The target is subunit RPABC3 of DNA-directed RNA polymerases I, II, and III from Nematocida, or possibly one domain of it: MQIFVNSFTLSDIDVDGKAFDEVSRGVFTNESTTLIMDYHAGLFNHKKMDKVNIALFSEEADFTEKDIPEKYAYLMGNGIVYETKTNGNRQTIDISFSGLLVSLDIDAGIIKDINNCKRLYIGVEGAQQHKNHK

The starting design is a 91-residue minibinder: MELLKLKAKFKDKDGDEIDVKADATVDGNILFVDLIVEDAGRAFFVPLISEIDEDDDFEDAAEDVINDFLFRDFDGITEPINFEKELLKLQ

Predicted starting complex, target first:
């Protein structure tokens, strides 16, 4: 079940250097949300300042990879929420994909029931230029 | 230190070719598997962690972890996948 989707700009890559040769740390931003993601640098096809759509999916009974739309060309699975913090009207959600971090800084209450999810998937697709703002 | 490389190719029931590759290592009693599944331009990167006893076979444990994930999350897999395996010993 899709529990989050938004559009981001890949604002920075490896700003503090690389921790691992095959893994990059991307900072993805929009007006309301910051998402930090460790990703496989050889499989991830997006570059700094690219626009992307990023979605989170909660695993439910009978969930398979076929339930994820095919447009998400980069996927990570087996994610587990290990920490959530609320500070005022902001929420930080930290997800571990077996040691690889995804960290989401978002308005509180946008993602409901995140602590009830057993396993998560994250998917990334390229985004087209938004045409309704000339 | 030992690095186990695993790979397999198969077709699902819809005829889509699926490539599976993994790198597995053991550190103490922890098995680490970096699994990559590729299907028609989509790449699925799945890091897996499992406990392993000192008496367990490293190669069998790695295959079991991969097959458990694939049986759980990939529709149309009905039998365990047999992997081509290469064990590399590092200095």
């Amino acid at each position: 079940m899709q529990i989050f989707v938004n559009s981001f700009t890949l604002s920075d890559i490896d700003v503090d250097g690389k921790a691992f040769d095959e893994v990059s740390r991307g900072v993805f931003t929009n007006e309301s949300t910051t998402l930090i993601m460790d990703y496989h640098a050889g499989l991830f096809n997006h570059k700094k300042m690219d626009k992307v759509n990023i979605a989170l999916f909660s695993e439910e009974a009978d969930f398979t990879e076929k339930d994820i739309p095919e447009k998400y060309a980069y996927l990570m699975g087996n994610g587990i929420v290990y920490e959530t913090k609320t500070n005022g009207n902001r929420q930080t959600i930290d997800i571990s994909f077996s040691g690889l971090l995804v960290s989401l800084d978002i308005d509180a209450g946008i993602i409901k029931d995140i602590n009830n999810c057993k396993r998560l998937y994250i998917g990334v697709e390229g985004a087209q230029q938004h045409k309704n703002h000339k | 230190m030992e690095l186990l490389k695993l790979k397999a190719k198969f077709k699902d029931k819809d005829g889509d070719e699926i490539d599976v590759k993994a790198d597995a290592t053991v550190d103490g009693n922890i098995l680490f598997v970096d699994l990559i599944v590729e299907d028609a331009g989509r790449a699925f990167f799945v890091p897996l962690i499992s406990e392993i006893d000192e008496d367990d076979d490293f190669e069998d444990a790695a295959e079991d972890v991969i097959n458990d994930f694939l049986f759980r999350d990939f529709d149309g897999i009905t039998e365990p996948i047999n992997f081509e395996k290469e064990l590399l010993k590092l200095q």

The binder's fourth strand pairs with the target's backbone at Ala73 and Leu75. Along this strand, binder residues Arg42, Ala43, Phe44, Phe45 and Pro47 meet a largely nonpolar target surface that includes Leu43, Leu75, Met76, Phe97, Leu100 and Tyr121. Nearby, binder residues 72 to 75 run from the end of a helix into a loop, facing the target's Glu59, Thr64 and Glu65. All structures and outcomes here are computed, and none has been tested by experiment.

## Trial 1: Phe45Val

With the binder substitution Phe45Val, computed binding goes down relative to the starting design. Phenylalanine rests against target His40, Met76 and Leu100. Valine keeps the strand paired and picks up target Tyr74, but no longer reaches Leu100, so it probably fills this patch less well. Elsewhere, binder Asp14 loses its salt bridge to target Lys66.

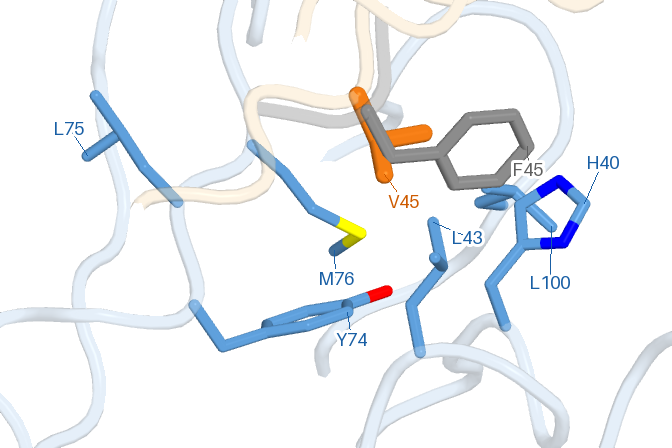
Phe45Val beside target His40, Tyr74, Met76 and Leu100, with the old side chain in gray, the new one in orange and target residues in blue. In every panel, a dashed line is a polar contact in that particular model; the discussion ignores those that don't recur across predictions.

## Trial 2: Asp75Lys

The Asp75Lys variant is predicted to bind worse than the starting design. Both side chains lie against target Thr64 from the binder's loop. The substitution reverses a charge, but the unchanged contact does not explain the decline.

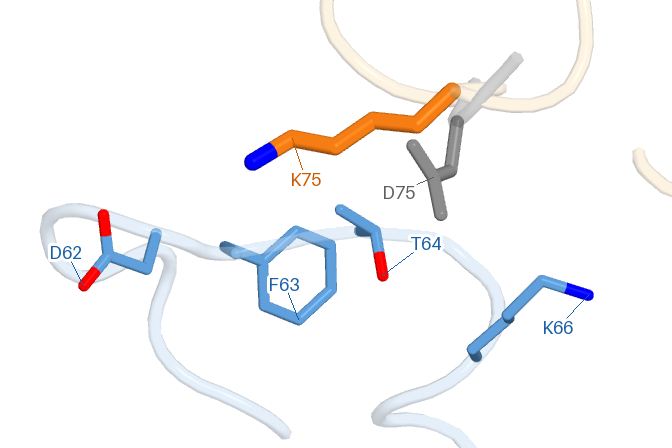
Asp75Lys with target Asp62, Phe63, Thr64 and Lys66.

## Trial 3: Asp75Gln

Asp75Gln leaves computed binding about the same and is not kept. Glutamine maintains the contact with target Thr64, while binder Phe44 loses touch with target Met76. Since a neutral amide serves about as well as aspartate, the negative charge at this position appears dispensable.

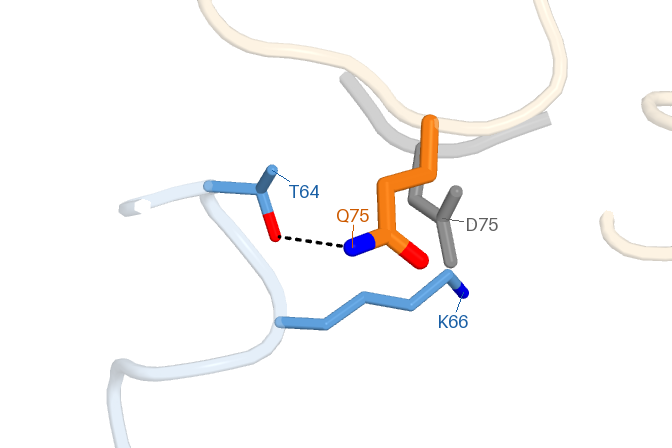
Asp75Gln near target Thr64 and Lys66.

## Trial 4: Phe74Arg

With Phe74Arg, the design is predicted to bind more tightly. Phenylalanine merely leans against target Glu65, whereas arginine forms salt bridges with target Glu59 and Glu65 and a hydrogen bond to target Tyr121. A positive, hydrogen-donating group plausibly suits this acidic patch better than an aromatic ring does.

Other contacts adjust too. Binder Asp73 gives up its hydrogen bonds to the target, while binder Arg42 and Phe45 gain bonds to the backbone of target Tyr72 and Gly77, respectively. This variant becomes the best design so far, and Arg74 is carried forward.

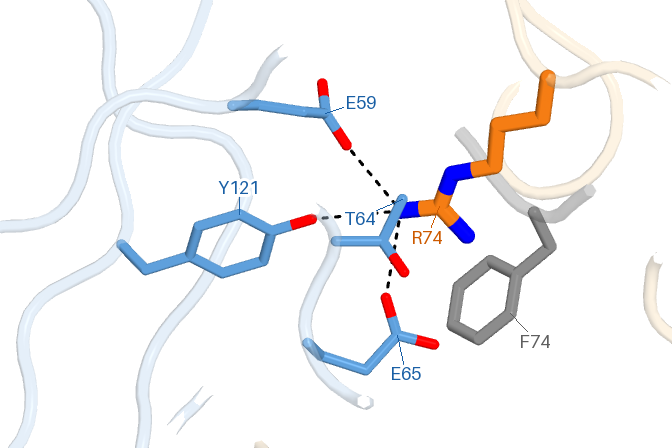
Phe74Arg with target Glu59, Thr64, Glu65 and Tyr121, the old binder overlaid on the new pose.

## Trial 5: Phe45Gln

Computed binding goes down sharply when Phe45Gln is added to the best design so far. The backbone hydrogen bonds to target Leu75 and Gly77 survive, but the side-chain packing against target His40, Leu43, Met76 and Leu100 disappears. A polar amide is probably a poor match for this mostly hydrophobic surface, and strand pairing alone does not seem to compensate.

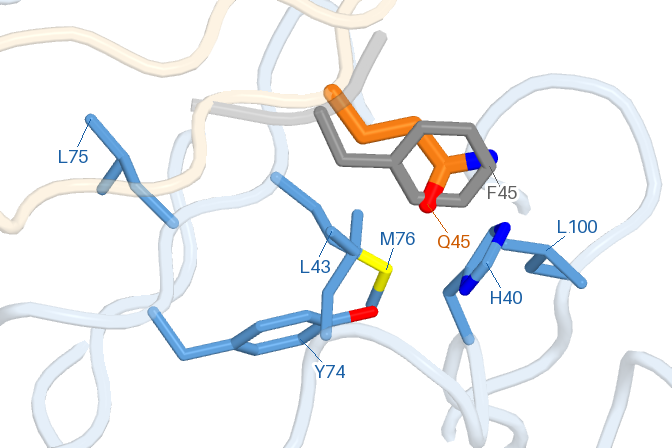
Phe45Gln among target His40, Leu43, Met76 and Leu100.

## Trial 6: Arg72Lys

The Arg72Lys variant is predicted to bind about as well as the best design so far, and arginine stays. Arginine lies against target Arg119, bringing like charges together, while lysine only grazes target Thr64. Lost packing and relieved repulsion may cancel, or the position may simply contribute little.

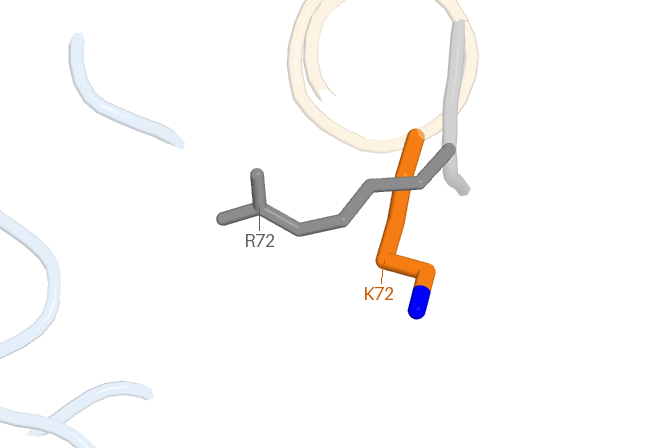
Arg72Lys, with the old binder overlaid on the new pose and no target residue near enough to draw.

## Trial 7: Val46Ile

Val46Ile gives a design predicted to bind more weakly. Valine sits against target Gly77, whereas isoleucine makes only marginal contact with target Gly77 and Asn78. The longer side chain may fit less neatly this close to the target's backbone. Binder Asp73 also comes near target Glu65, a possible source of repulsion.

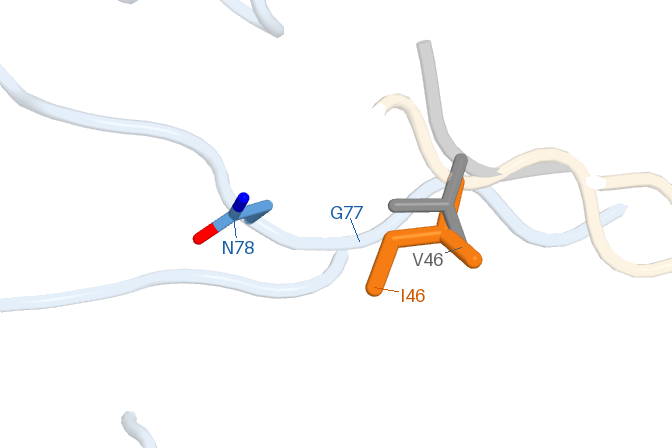
Val46Ile beside target Gly77 and Asn78.

## Trial 8: Val46Ser

The Val46Ser variant is predicted to bind far worse. Its position on the target is too uncertain for new contacts to be read. Serine removes the nonpolar bulk that meets target Gly77 and favors strand structure less than valine does, and either effect could matter. With isoleucine also unfavorable, the position seems sensitive to both size and polarity.

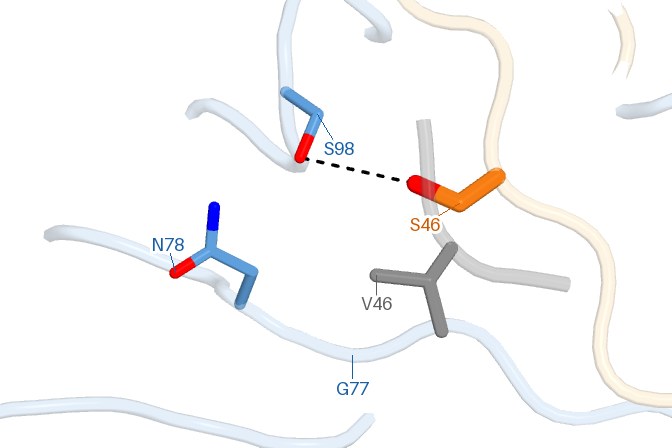
Val46Ser with target Gly77, Asn78 and Ser98.

## Trial 9: Asp73Pro

Asp73Pro makes little difference to computed binding and is set aside. In the best design so far, this aspartate at the end of the binder's helix has no consistent partner on the target. Proline just brushes target Glu59 and Thor64, so little appears to be lost or gained.

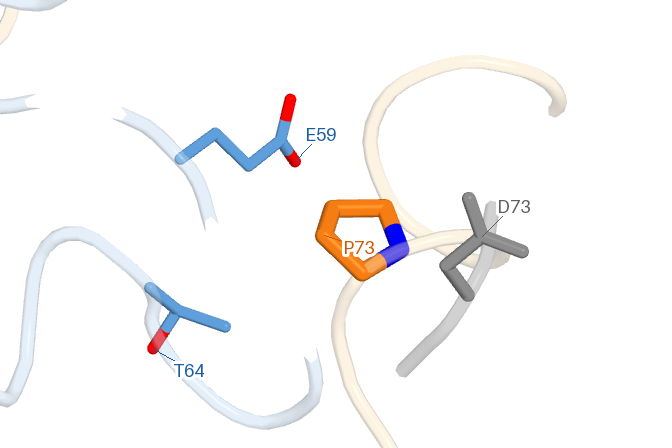
Asp73Pro near target Glu59 and Thr64, the old binder superimposed on the new pose.

## Trial 10: Ala43Ile

Computed binding goes down with Ala43Ile. Like alanine, isoleucine touches target Leu43 and pairs through its backbone with target Ala73 and Leu75. However, binder Phe45 loses its own contact with target Leu43. The larger, branched side chain gains no new partner and may disturb the packing around it.

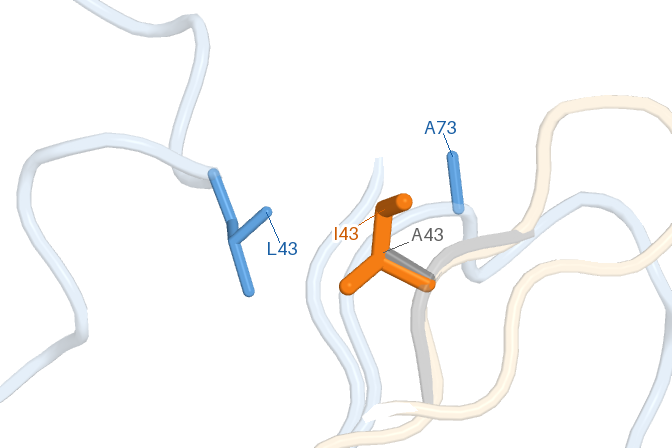
Binder Ala43Ile beside target Leu43 and Ala73.

## Trial 11: Phe45Ile

With Phe45Ile, computed binding is essentially unchanged, and phenylalanine is retained. Isoleucine preserves the backbone pairing and the contacts with target Leu43 and Met76, trading target His40 and Leu100 for Tyr74. An aromatic ring therefore seems unnecessary if the side chain is hydrophobic and large enough. Valine, although tried before Arg74 was present, may fall just short of that size.

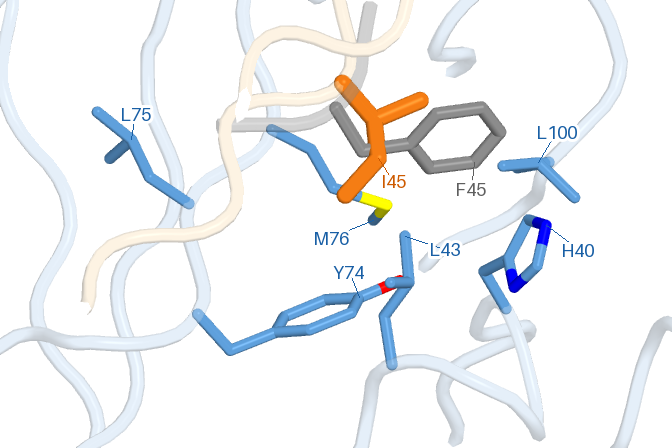
Phe45Ile among target His40, Leu43, Tyr74, Met76 and Leu100.

## Trial 12: Phe45Ser

The design carrying Phe45Ser is predicted to bind much more weakly. No reliable bound arrangement emerges, so any explanation rests on what is removed. Serine is both small and polar, and is unlikely to replace the ring's packing against target His40, Leu43, Met76 and Leu100. This reading agrees with the valine, glutamine and isoleucine results.

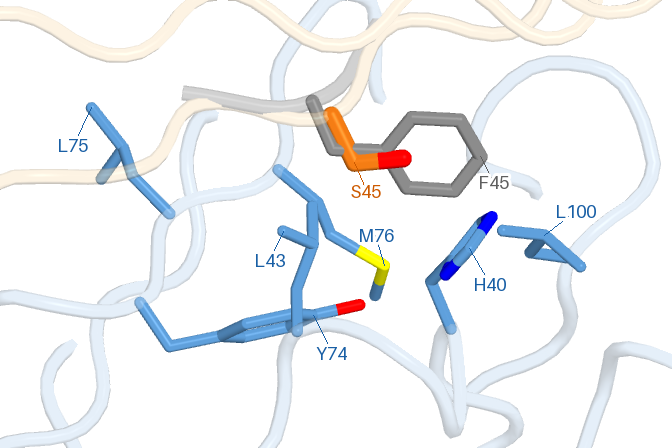
Phe45Ser with target His40, Leu43, Met76 and Leu100.

## Trial 13: Arg42His

Arg42His sends computed binding down steeply. In the best design so far, arginine hydrogen-bonds to the backbone of target Glu65, Ile68, Pro69 and Tyr72, and lies against target Ile68 and Leu75. The variant cannot be placed on the target with confidence. Histidine is shorter and mostly uncharged, so it probably cannot reproduce that network.

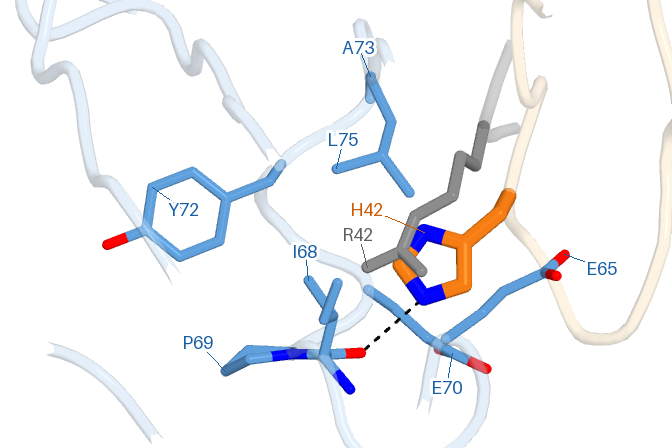
Arg42His with target Glu65, Ile68, Pro69, Tyr72 and Leu75.

## Trial 14: Arg42Leu

The Arg42Leu variant is predicted to bind far worse, and its placement is also uncertain. Leucine could in principle offer nonpolar contact to target Ile68 and Leu75, but its side chain cannot donate hydrogen bonds. Together with histidine, it suggests that this site depends on arginine's reach and on the guanidinium group that engages the target's backbone.

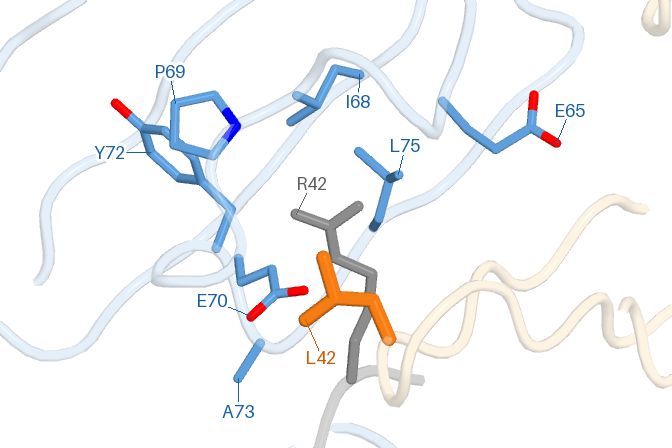
Arg42Leu overlaid on the earlier design's pose, with target Glu65, Ile68, Pro69, Tyr72 and Leu75.

## Trial 15: Phe44Trp

With Phe44Trp, computed binding goes down by a large margin. Phenylalanine nestles among target Glu65, Leu75, Gly77 and Tyr121. Tryptophan keeps all of these except Gly77, and binder Asp39 comes close to the like-charged target Glu65. The larger ring may fit awkwardly, but these modest changes do not fully explain so large a drop.

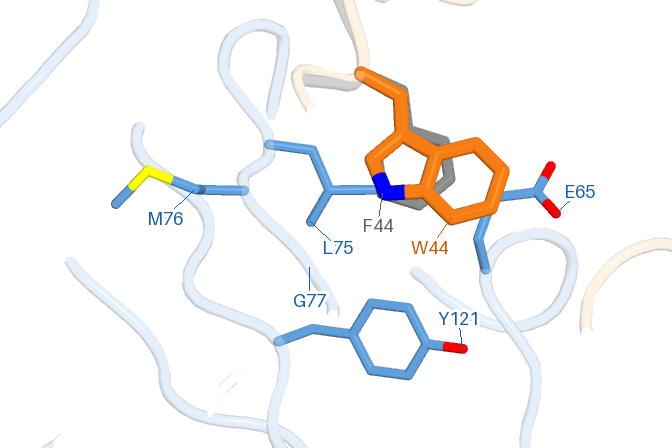
Phe44Trp among target Glu65, Leu75, Gly77 and Tyr121.

## Trial 16: Phe44Val

Phe44Val yields a design predicted to bind worse. Valine still meets target Glu65 and Leu75 but does not reach Gly77 or Tyr121. The neighboring binder residue, Ala43, also loses its packing and its backbone bonds to target Ala73 and Leu75. Phenylalanine may thus help seat the strand, with a size that suits the site better than valine or tryptophan.

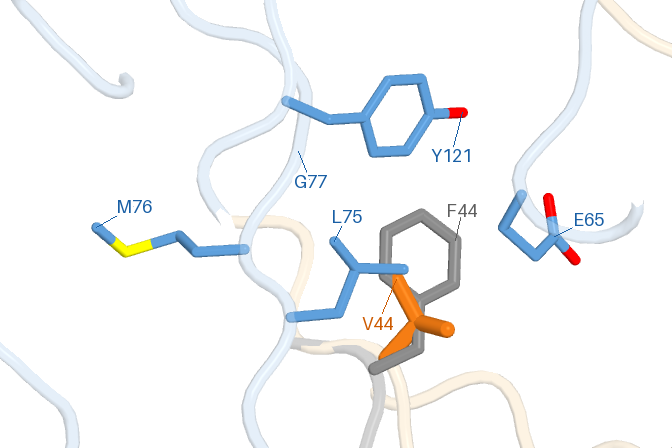
Phe44Val with target Glu65, Leu75, Gly77 and Tyr121.

## Trial 17: Ala43Glu

The Ala43Glu variant is predicted to bind much more weakly, and no dependable model of its complex results. Alanine sits against target Leu43, just where the backbones pair. Glutamate would bring both bulk and charge to that nonpolar spot, which may be why it costs more than isoleucine, which adds only bulk.

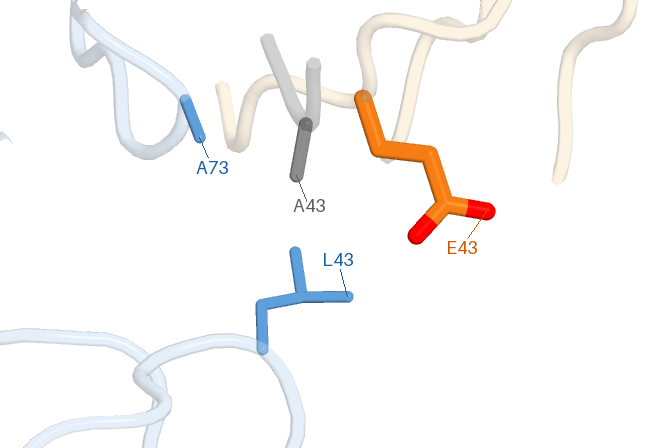
Binder Ala43Glu near target Leu43 and Ala73.

## Trial 18: Pro47Leu

Computed binding goes down greatly with Pro47Leu. Proline fits against target Phe97, Ser98 and Leu100, and its backbone hydrogen-bonds to Ser98. With leucine the binder shifts on the target: the side chain touches only Ser98, and the backbone bonds to target Asn78 instead. Binder Phe45 and Ile49 lose contact with target Leu43 and Ser98, respectively. Proline's compact ring and restricted backbone probably help hold this part of the strand in place.

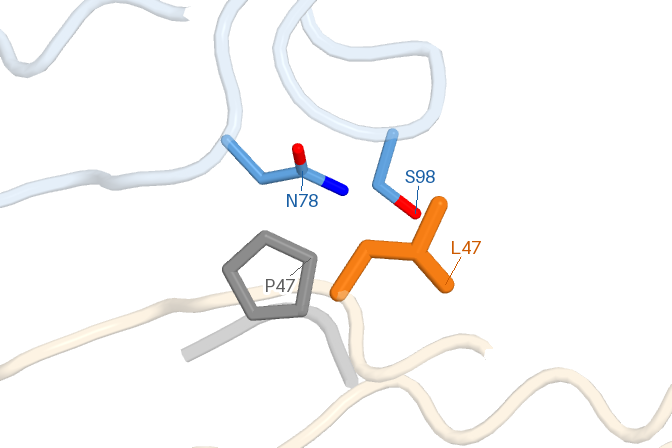
Pro47Leu with target Asn78 and Ser98, the old binder overlaid on the new pose.

## Trial 19: Asp75Pro

With Asp75Pro, the design is predicted to bind better than the best design so far, and the substitution is kept. Aspartate has no persistent target contact in this background, and proline only skims target Thr64, so direct contact hardly explains the gain. Elsewhere, binder Arg42 gains a salt bridge to target Glu65 and contact with target Ala73, although binder Asp39 also approaches that glutamate. Proline may stiffen the loop beside Arg74 in a useful shape, which neither lysine nor glutamine would be expected to do.

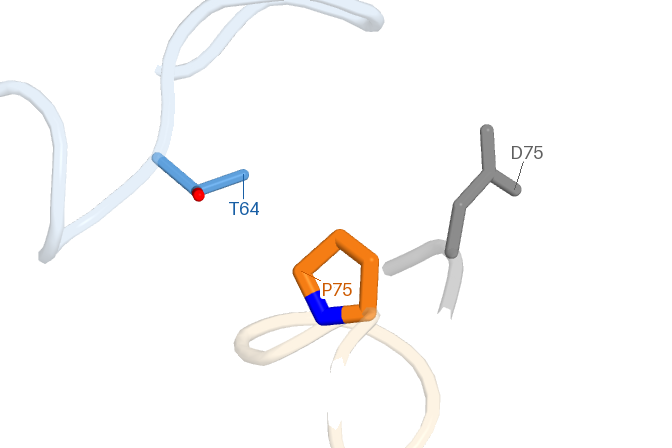
Asp75Pro beside target Thor64, the old binder superimposed on the new pose.

## The final design and what the target favors

The best design overall carries Phe74Arg and Asp75Pro. Its interface is modelled with confidence, and it is predicted to bind far better than the starting design.

Its sequence is: MELLKLKAKFKDKDGDEIDVKADATVDGNILFVDLIVEDAGRAFFVPLISEIDEDDDFEDAAEDVINDFLFRDRPGITEPINFEKELLKLQ

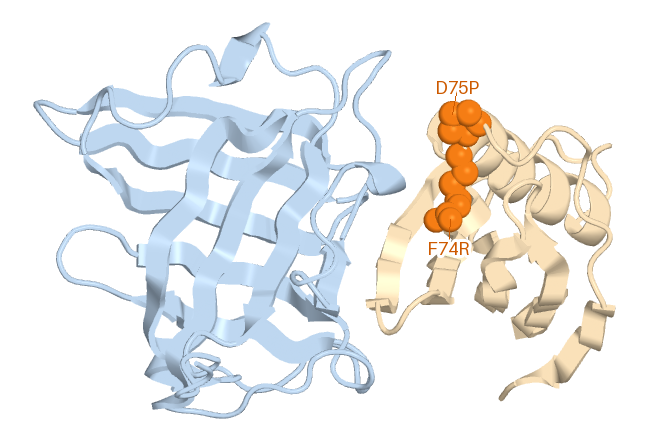
The whole final complex, with the target in pale blue, the binder in pale orange and the side chains introduced by Phe74Arg and Asp75Pro as orange spheres.

The predictions favor a binder strand that pairs with the target's backbone at Ala73, Leu75 and Gly77 and carries closely fitted side chains. On the binder, they favor arginine at position 42 to reach the target's backbone, a small alanine at 43, phenylalanine at 44, a sizeable hydrophobic residue such as phenylalanine or isoleucine at 45, valine at 46 and proline at 47. Changes to avoid are polar or charged residues at 43, 45 and 46, extra bulk at 43, 44, 46 and 47, and side chains as small as valine at 44 or 45. Neither histidine nor leucine stands in for Arg42.

Away from the strand, the predictions favor arginine at binder position 74, facing the target's acidic patch around Glu65, followed by proline at 75, where lysine is best avoided. Binder positions 72 and 73 tolerate the substitutions tried. In these models, the target favors a snug, mostly nonpolar strand, with arginines placed to meet its backbone and acidic side chains.